# Nanobody designs against a reactive intermediate/imine deaminase

The target is a reactive intermediate/imine deaminase from a Marinimicrobia bacterium.

Target sequence: MPKEVHHPAGSHVAGPYSPAVSAGDLVFTAGQVPLDPETGKLVEGDFKTRVRQTLDNLSNLLQSAGSSMDQAVKVTVYLTDLSRFAEINKVFSDYFPKEPPARSAVQVSKLPLDADIEIECIAVRKK

Starting nanobody, numbered sequentially along the chain: DVQLVESGGGLVQPGGSLRLSCAASESTFEHYAMAWYRQGPGEQRELVAVIFLVGFGNYADSVKGRFTISRDNAKNMVYLLMSNLRPEDTAVYYCNRRSSGPWGQGTQVTVSS

A model of the two together, with the target as the first chain:
């Protein structure tokens, strides 16, 4: 199956990687951080606001790759403070109200741009 | 792809209120965060308010507590309720889906005594 790279306008990459890559029916995204698309800086606000911005960034990326949030099959959450797990769940219930994807959540020592959350996704393309 | 039509602007006295509306042309509306922007005379366009996919609003410091953004996905509409308006809120107001794209004509808000 041929590999396709998706590089939507306004995506922020900080190195030699693609924002999203598809192979056949599957889309693989780079990890998304809570960047404000207007400023290119991490969005201000509480932790839930940063989770929402991260998921909206992910949604925009999936749309550009011919997919959507409701087509997500696996989501991996990296965070610097796992004690915030309940806040993650609260936001995720709004974004995935029906048939949520498989999920991993793991605490890490540091994330790019000193972010407190990063989310990556595997999704199925729309046919 | 998407056409956006802003309305609801007008002349209002300081301290007044106005409700702006944005009609989006198509069904992909529900998959994007939406935002209101404004451009004052001789100024660059600036972000005023964002509404996330799931209906939560986030605001520029200059309008916090005075403006409320909302959306109706069934009608493909975004709203901006502006309260306690000030002369510095005078601008053309635009809505858009936070990606590059064509801008509508906007709707003029003038706050003057």
């Amino acid at each position: 199956m041929p590999k396709e790279v998706h590089h939507p306008a306004g995506s922020h990459v900080a190195g030699p990687y693609s924002p999203a890559v598809s192979a056949g029916d599957l889309v693989f995204t780079a990890g998304q951080v809570p960047l404000d698309p207007e400023t290119g800086k991490l969005v201000e606000g509480d932790f839930k606001t940063r989770v929402r911005q991260t998921l909206d960034n992910l949604s925009n990326l999936l749309q550009s790759a011919g997919s959507s949030m409701d087509q997500a099959v696996k989501v991996t959450v990296y965070l610097t403070d796992l004690s915030r797990f309940a806040e993650i769940n609260k936001v995720f219930s709004d974004y995935f109200p029906k048939e949520p994807p498989a999920r991993s959540a793991v605490q890490v020592s540091k994330l790019p741009l000193d972010a407190d959350i990063e989310i990556e996704c595997i999704a199925v393309r729309k046919k | 792809d998407v056409q956006l039509v802003e309305s609801g602007g007008g002349l209002v006295q300081p301290g007044g209120s106005l409700r702006l509306s944005c009609a989006a042309s198509e069904s992909t509306f529900e998959h994007y965060a939406m935002a209101w922007y404004r451009q004052g005379p001789g100024e660059q366009r600036e972000l005023v308010a964002v509404i996330f996919l799931v209906g939560f609003g986030n605001y520029a410091d200059s309008v916090k507590g005075r403006f409320t953004i909302s959306r109706d996905n069934a009608k493909n509409m975004v709203y901006l309720l502006m309260s306690n308006l000030r002369p510095e809120d005078t601008a053309v107001y635009y809505c858009n889906r936070r990606s590059s794209g064509p801008w509508g004509q906007g709707t003029q808000v003038t706050v003057s005594s």

Every structure and every change in binding described here comes from computation, not from measurement.

## Design 1

Q: The starting nanobody is the first template, the best design so far. Its H31, in CDR1, rests against target Q63 and makes a backbone hydrogen bond to S59. What follows from swapping H to R at position 31?

A: Predicted binding is far weaker, and the template stays. No reliable bound structure emerges. One possible reason is that the long, positive arginine sits poorly near the target's K126.

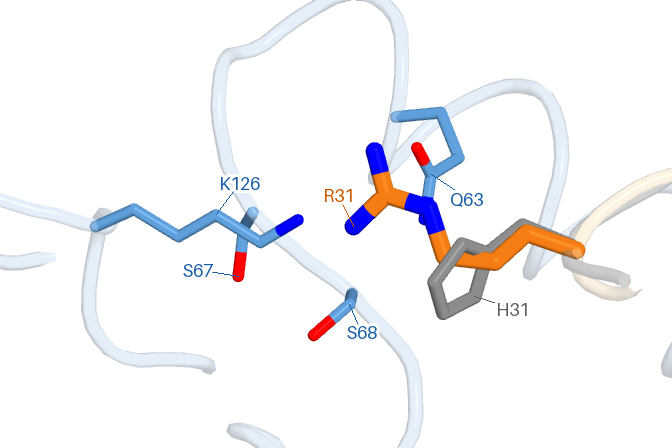
H to R at position 31, overlaid on the template's pose near target Q63, S67, S68 and K126, with the old side chain gray, the new one orange and target residues blue. The close-ups each come from a single predicted structure, whose polar contacts are dashed; the text counts only contacts that most of the models share.

## Design 2

Q: Binder F56, in CDR2, lies against target R52. Binder R98, in CDR3, forms salt bridges with target D36 and E38, touches P37 and hydrogen-bonds to Q53. How does the design fare with F to Y at position 56 and R to Y at position 98?

A: It is far inferior by the score and is dropped. Its placement on the target is uncertain. Tyrosine cannot replace arginine's charge beside an acidic loop, a plausible cause, though the swaps are not separated here.

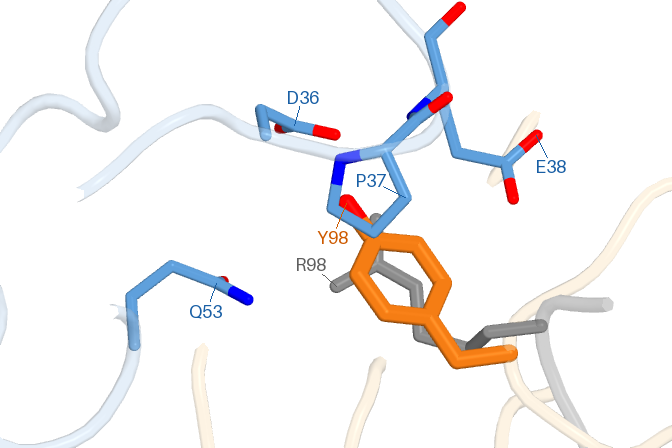
R to Y at position 98, overlaid on the template's pose near target D36, P37, E38 and Q53.

## Design 3

Q: Binder A33, in CDR1, only grazes target D56. What does A to S at position 33 do?

A: Predicted binding is about the same, so the template stands. Serine makes fuller contact with D56, but binder R98 loses its salt bridge to target E38. The gain and the loss may cancel.

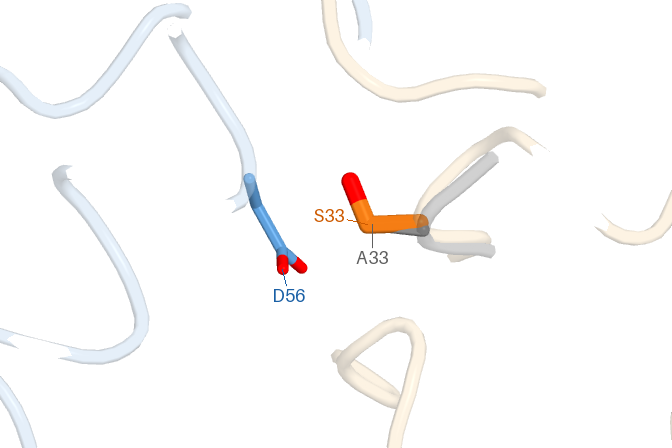
A to S at position 33, beside target D56.

## Design 4

Q: Binder T28, in CDR1, has no lasting contact with the target, while F56 leans on target R52. What comes of T to N at position 28 together with F to E at position 56?

A: Predicted binding is stronger, and this design becomes the template. N28 brushes target Q63, and E56 keeps the contact with R52. A negative side chain should suit that positive neighbor, although no salt bridge appears and either swap could account for the gain.

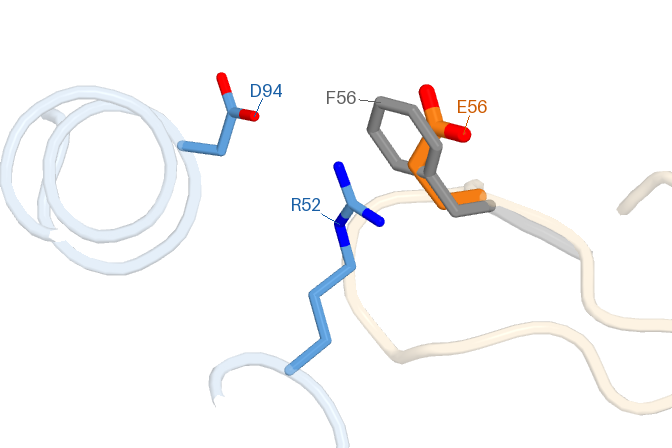
F to E at position 56, with target R52 and D94.

## Design 5

Q: Binder L53, in CDR2, nestles against target D56 and Y95 and hydrogen-bonds to D56 through its backbone. Binder S99, in CDR3, touches target P37. What happens with L to H at position 53 and S to M at position 99?

A: The pair is far inferior by the score, and neither swap is kept. The model cannot place this nanobody with confidence. A polar ring may fit badly where leucine meets Y95, or methionine may crowd the loop around P37.

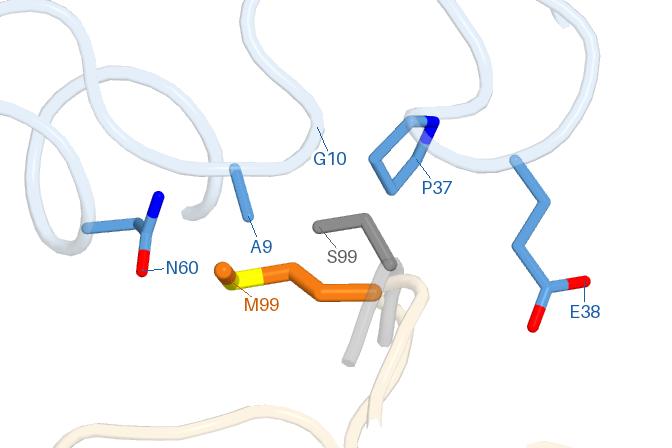
S to M at position 99, with target A9, G10, P37, E38 and N60.

## Design 6

Q: Binder N28 lightly touches target Q63, and E56 lies along target R52. What is the effect of N to H at position 28 with E to I at position 56?

A: Predicted binding is much weaker, leaving the template as it is. There is no dependable pose to inspect. Isoleucine gives up the charge beside R52, but the uncharged phenylalanine was tolerated there, so its branched shape or the new histidine may also matter.

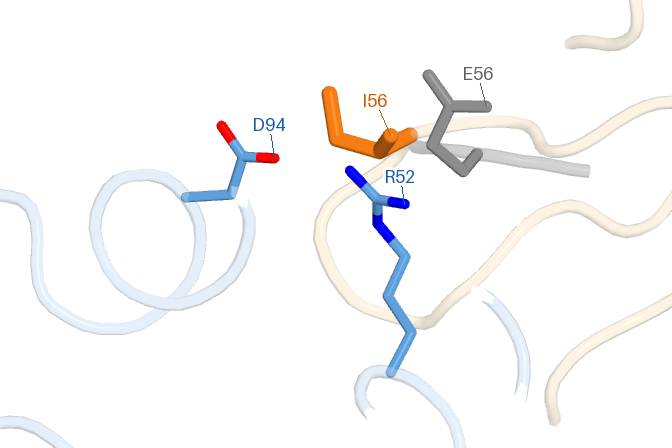
E to I at position 56, near target R52 and D94.

## Design 7

Q: Binder H31 meets target S59 and Q63, while R98 pairs with target D36 and E38 and also reaches P37 and Q53. How do H to Q at position 31 and R to M at position 98 work out?

A: By the score, the design is far inferior and is set aside. It has no convincing bound arrangement. Methionine is long like arginine but uncharged, which again suggests that the salt bridges matter. Losing the ring at position 31 could contribute too.

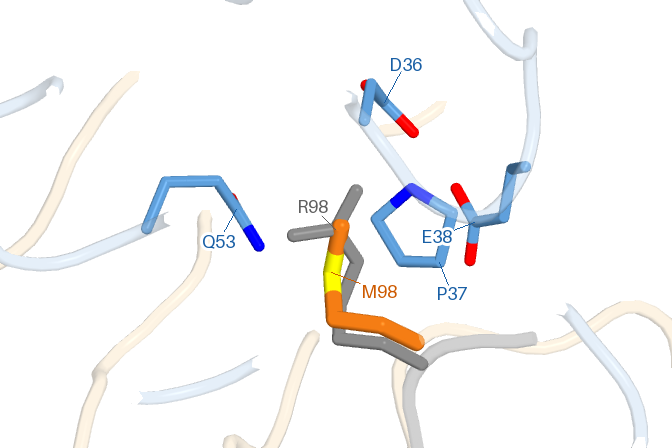
R to M at position 98, overlaid on the template's pose near target D36, P37, E38 and Q53.

## Design 8

Q: Binder H31 sits against target Q63, with its backbone bonded to S59. What does H to Y at position 31 bring?

A: Predicted binding is stronger, and Y31 is carried into the new template. Tyrosine retains the S59 and Q63 contacts, extends onto target S68 and M69, and hydrogen-bonds to D70. Its larger ring probably covers surface that histidine leaves open, with a hydroxyl well suited to an aspartate.

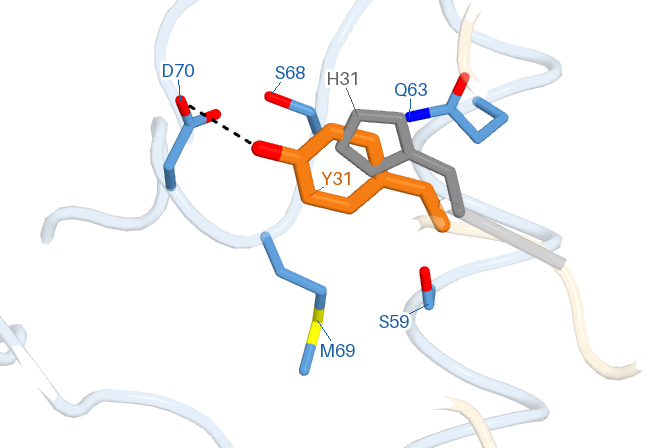
H to Y at position 31, among target S59, Q63, S68, M69 and D70.

## Design 9

Q: Binder Y32, in CDR1, presses on target Q63, and S100, in CDR3, makes no consistent target contact. What results from Y to T at position 32 plus S to I at position 100?

A: The design is far inferior by the score, so the template holds. Its bound structure is too uncertain to read. Threonine may be too short to stand in for the ring against Q63, or isoleucine may disturb the shape of CDR3.

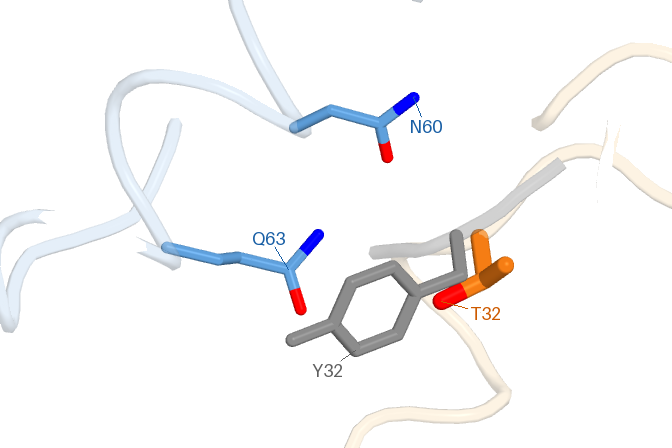
Y to T at position 32, near target N60 and Q63.

## Design 10

Q: With binder Y32 against target Q63 and A33 just reaching target D56, what about Y to H at position 32 and A to N at position 33?

A: Much weaker binding is predicted, and both swaps are discarded. No trustworthy pose is found. Histidine may be a poor substitute for the larger tyrosine, and asparagine may overfill a spot that accepts alanine or serine. Their separate effects are unknown.

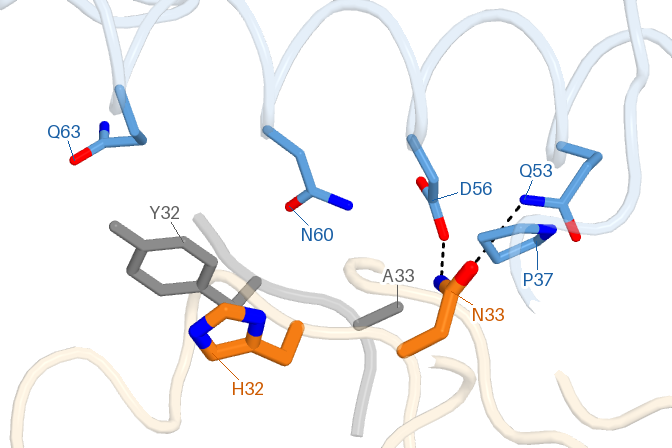
Y to H at position 32 and A to N at position 33, with target P37, Q53, D56, N60 and Q63.

## Design 11

Q: In the current template, binder A33 skims target D56 and S99 has no stable target contact. What do A to S at position 33 and S to G at position 99 do together?

A: The score is essentially level, and the template is retained. S33 again settles against D56, while G99 makes glancing contact with target P37 and E38. These positions seem to tolerate small residues without gaining much from the exchange.

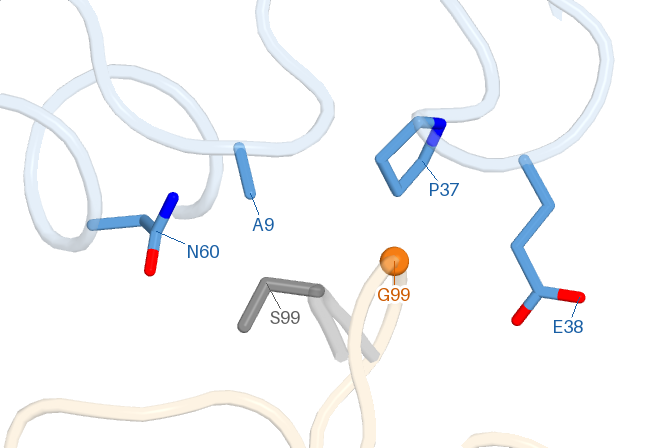
S to G at position 99, near target A9, P37, E38 and N60.

## Design 12

Q: Binder L53 contacts target D56 and Y95, with a backbone hydrogen bond to D56. How does L to I at position 53 compare?

A: It is superior by the score and becomes the template. Isoleucine keeps the same partners and the same backbone bond, while binder R98 loses its hydrogen bond to target Q53. The contacts do not explain the gain, though branching nearer the backbone might steady CDR2 or improve its fit.

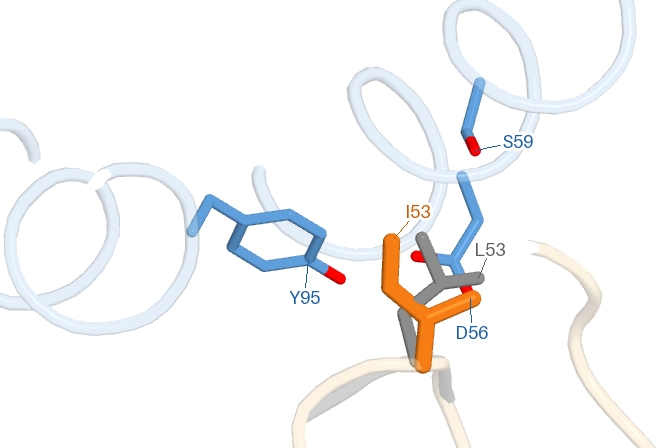
L to I at position 53, with target D56, S59 and Y95.

## Design 13

Q: Binder E56 rests on target R52. What happens with E to Y at position 56?

A: Predicted binding is weaker, so E56 stays. Tyrosine still lies against R52, and elsewhere binder Y32 picks up target N60 and R98 regains its bond to Q53. Added contacts are thus no guarantee of a better score. The likeliest cost is the loss of a negative charge near R52.

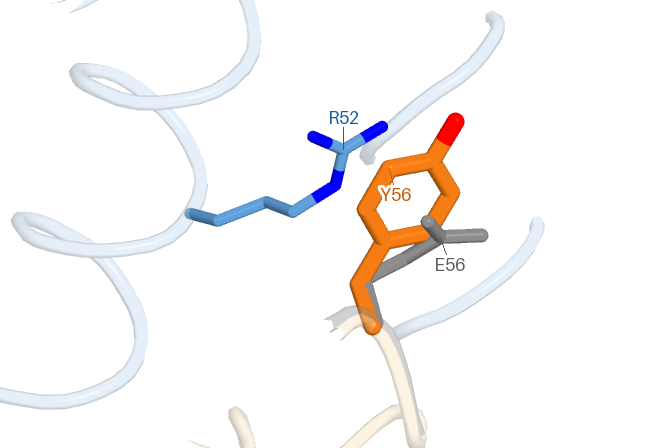
E to Y at position 56, beside target R52.

## Design 14

Q: Binder S99 now makes only faint contact with target E38. What does S to T at position 99 change?

A: Predicted binding hardly moves, and the swap is not adopted. Threonine reaches target A9, G10 and P37, but this extra contact seems to be worth little, perhaps because it lies at the edge of the interface.

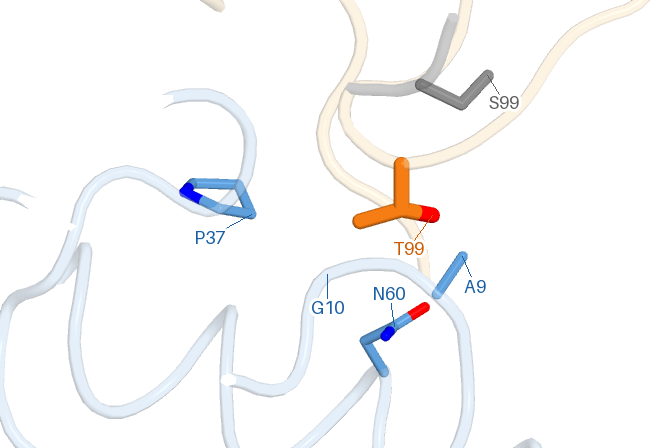
S to T at position 99, with target A9, G10, P37 and N60.

## Design 15

Q: Binder N28 now touches target Q63 and hydrogen-bonds to it. Binder Y31 covers target Q63, S68 and M69 and bonds to S59 and D70. What follows from N to T at position 28 with Y to K at position 31?

A: The design is inferior by the score, and the template keeps N28 and Y31. T28 makes no steady contact. K31 holds on to Q63 alone and brings its positive charge close to target K126, while binder Y32 slips off Q63. Lost contacts and repulsion probably both count, the latter echoing arginine at position 31, but the swaps cannot be weighed separately.

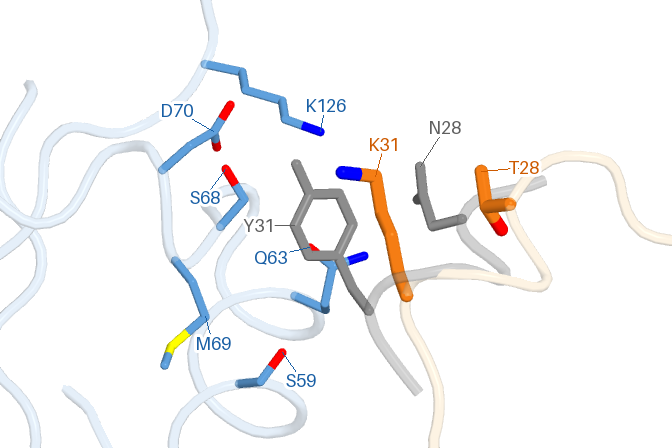
Y to K at position 31 and N to T at position 28, with target S59, Q63, S68, M69, D70 and K126.

## Design 16

Q: In CDR2, binder F52 lies across target T49, R52, Q53 and D56, and V54 meets target D94 and Y95. What is the result of F to T at position 52 and V to G at position 54?

A: Predicted binding is far weaker, and the template is unchanged. No pose can be assigned with confidence. Both swaps remove nonpolar bulk that sits against the target's helices, and glycine may also loosen the loop. Either could be responsible.

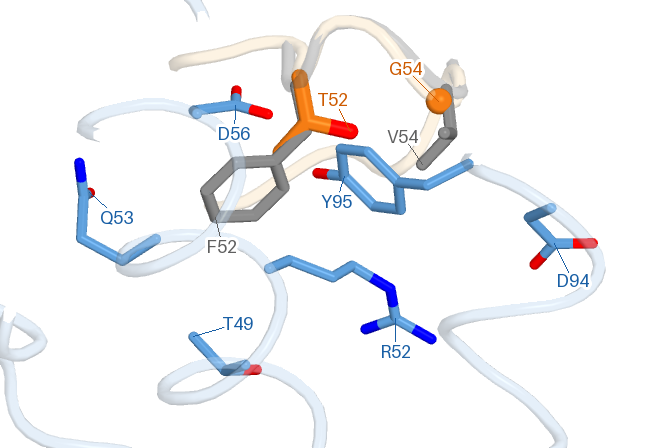
F to T at position 52 and V to G at position 54, overlaid on the template's pose near target T49, R52, Q53, D56, D94 and Y95.

## Design 17

Q: Binder N28 lies against target Q63 and shares a hydrogen bond with it. How does N to S at position 28 fare?

A: The two are comparable by the score, and N28 remains. Serine preserves the hydrogen bond with less surface contact, and binder Y32 gains a contact with target N60. Either side chain appears able to serve Q63.

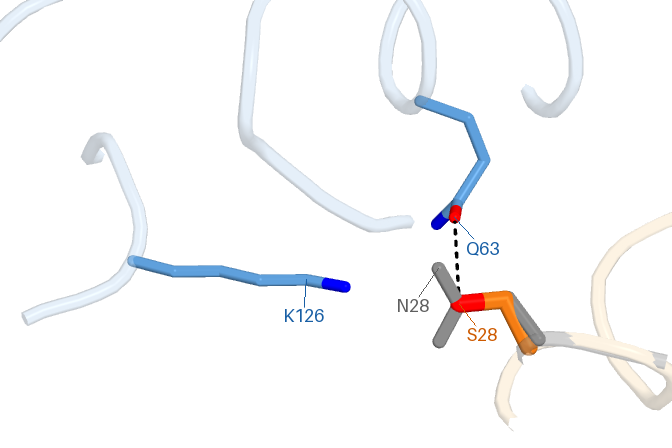
N to S at position 28, near target Q63 and K126.

## The best design and what the target wants

The best design overall is design 12, with far stronger predicted binding than the starting nanobody. It carries T to N at position 28, H to Y at position 31, L to I at position 53 and F to E at position 56, and its modelled interface is a confident one.

Final sequence: DVQLVESGGGLVQPGGSLRLSCAASESNFEYYAMAWYRQGPGEQRELVAVIFIVGEGNYADSVKGRFTISRDNAKNMVYLLMSNLRPEDTAVYYCNRRSSGPWGQGTQVTVSS

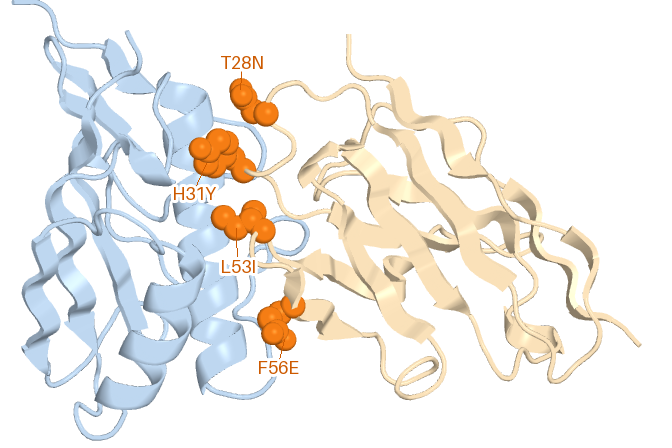
The whole final complex, with the target pale blue, the binder pale orange and the side chains that differ from the start as orange spheres.

In CDR1, the predictions favor tyrosine at position 31, reaching from target S59 and Q63 to S68, M69 and D70. Binder Y32 and an asparagine or serine at position 28 complete the hold on Q63.

In CDR2, they favor nonpolar side chains against the target's helices: F52 across T49, R52, Q53 and D56, I53 against D56 and Y95, and V54 against D94 and Y95. Glutamate is preferred at position 56, beside target R52. At the target's acidic loop, binder R98 supplies the positive charge for D36 and E38, and framework Y37 hydrogen-bonds to E38. Binder positions 33 and 99 accept small residues with little effect.

The predictions argue against a positive charge at position 31, near target K126, and against tyrosine in place of E56. They also caution against removing R98 or shrinking Y32, F52 or V54, although those changes were only seen in paired swaps.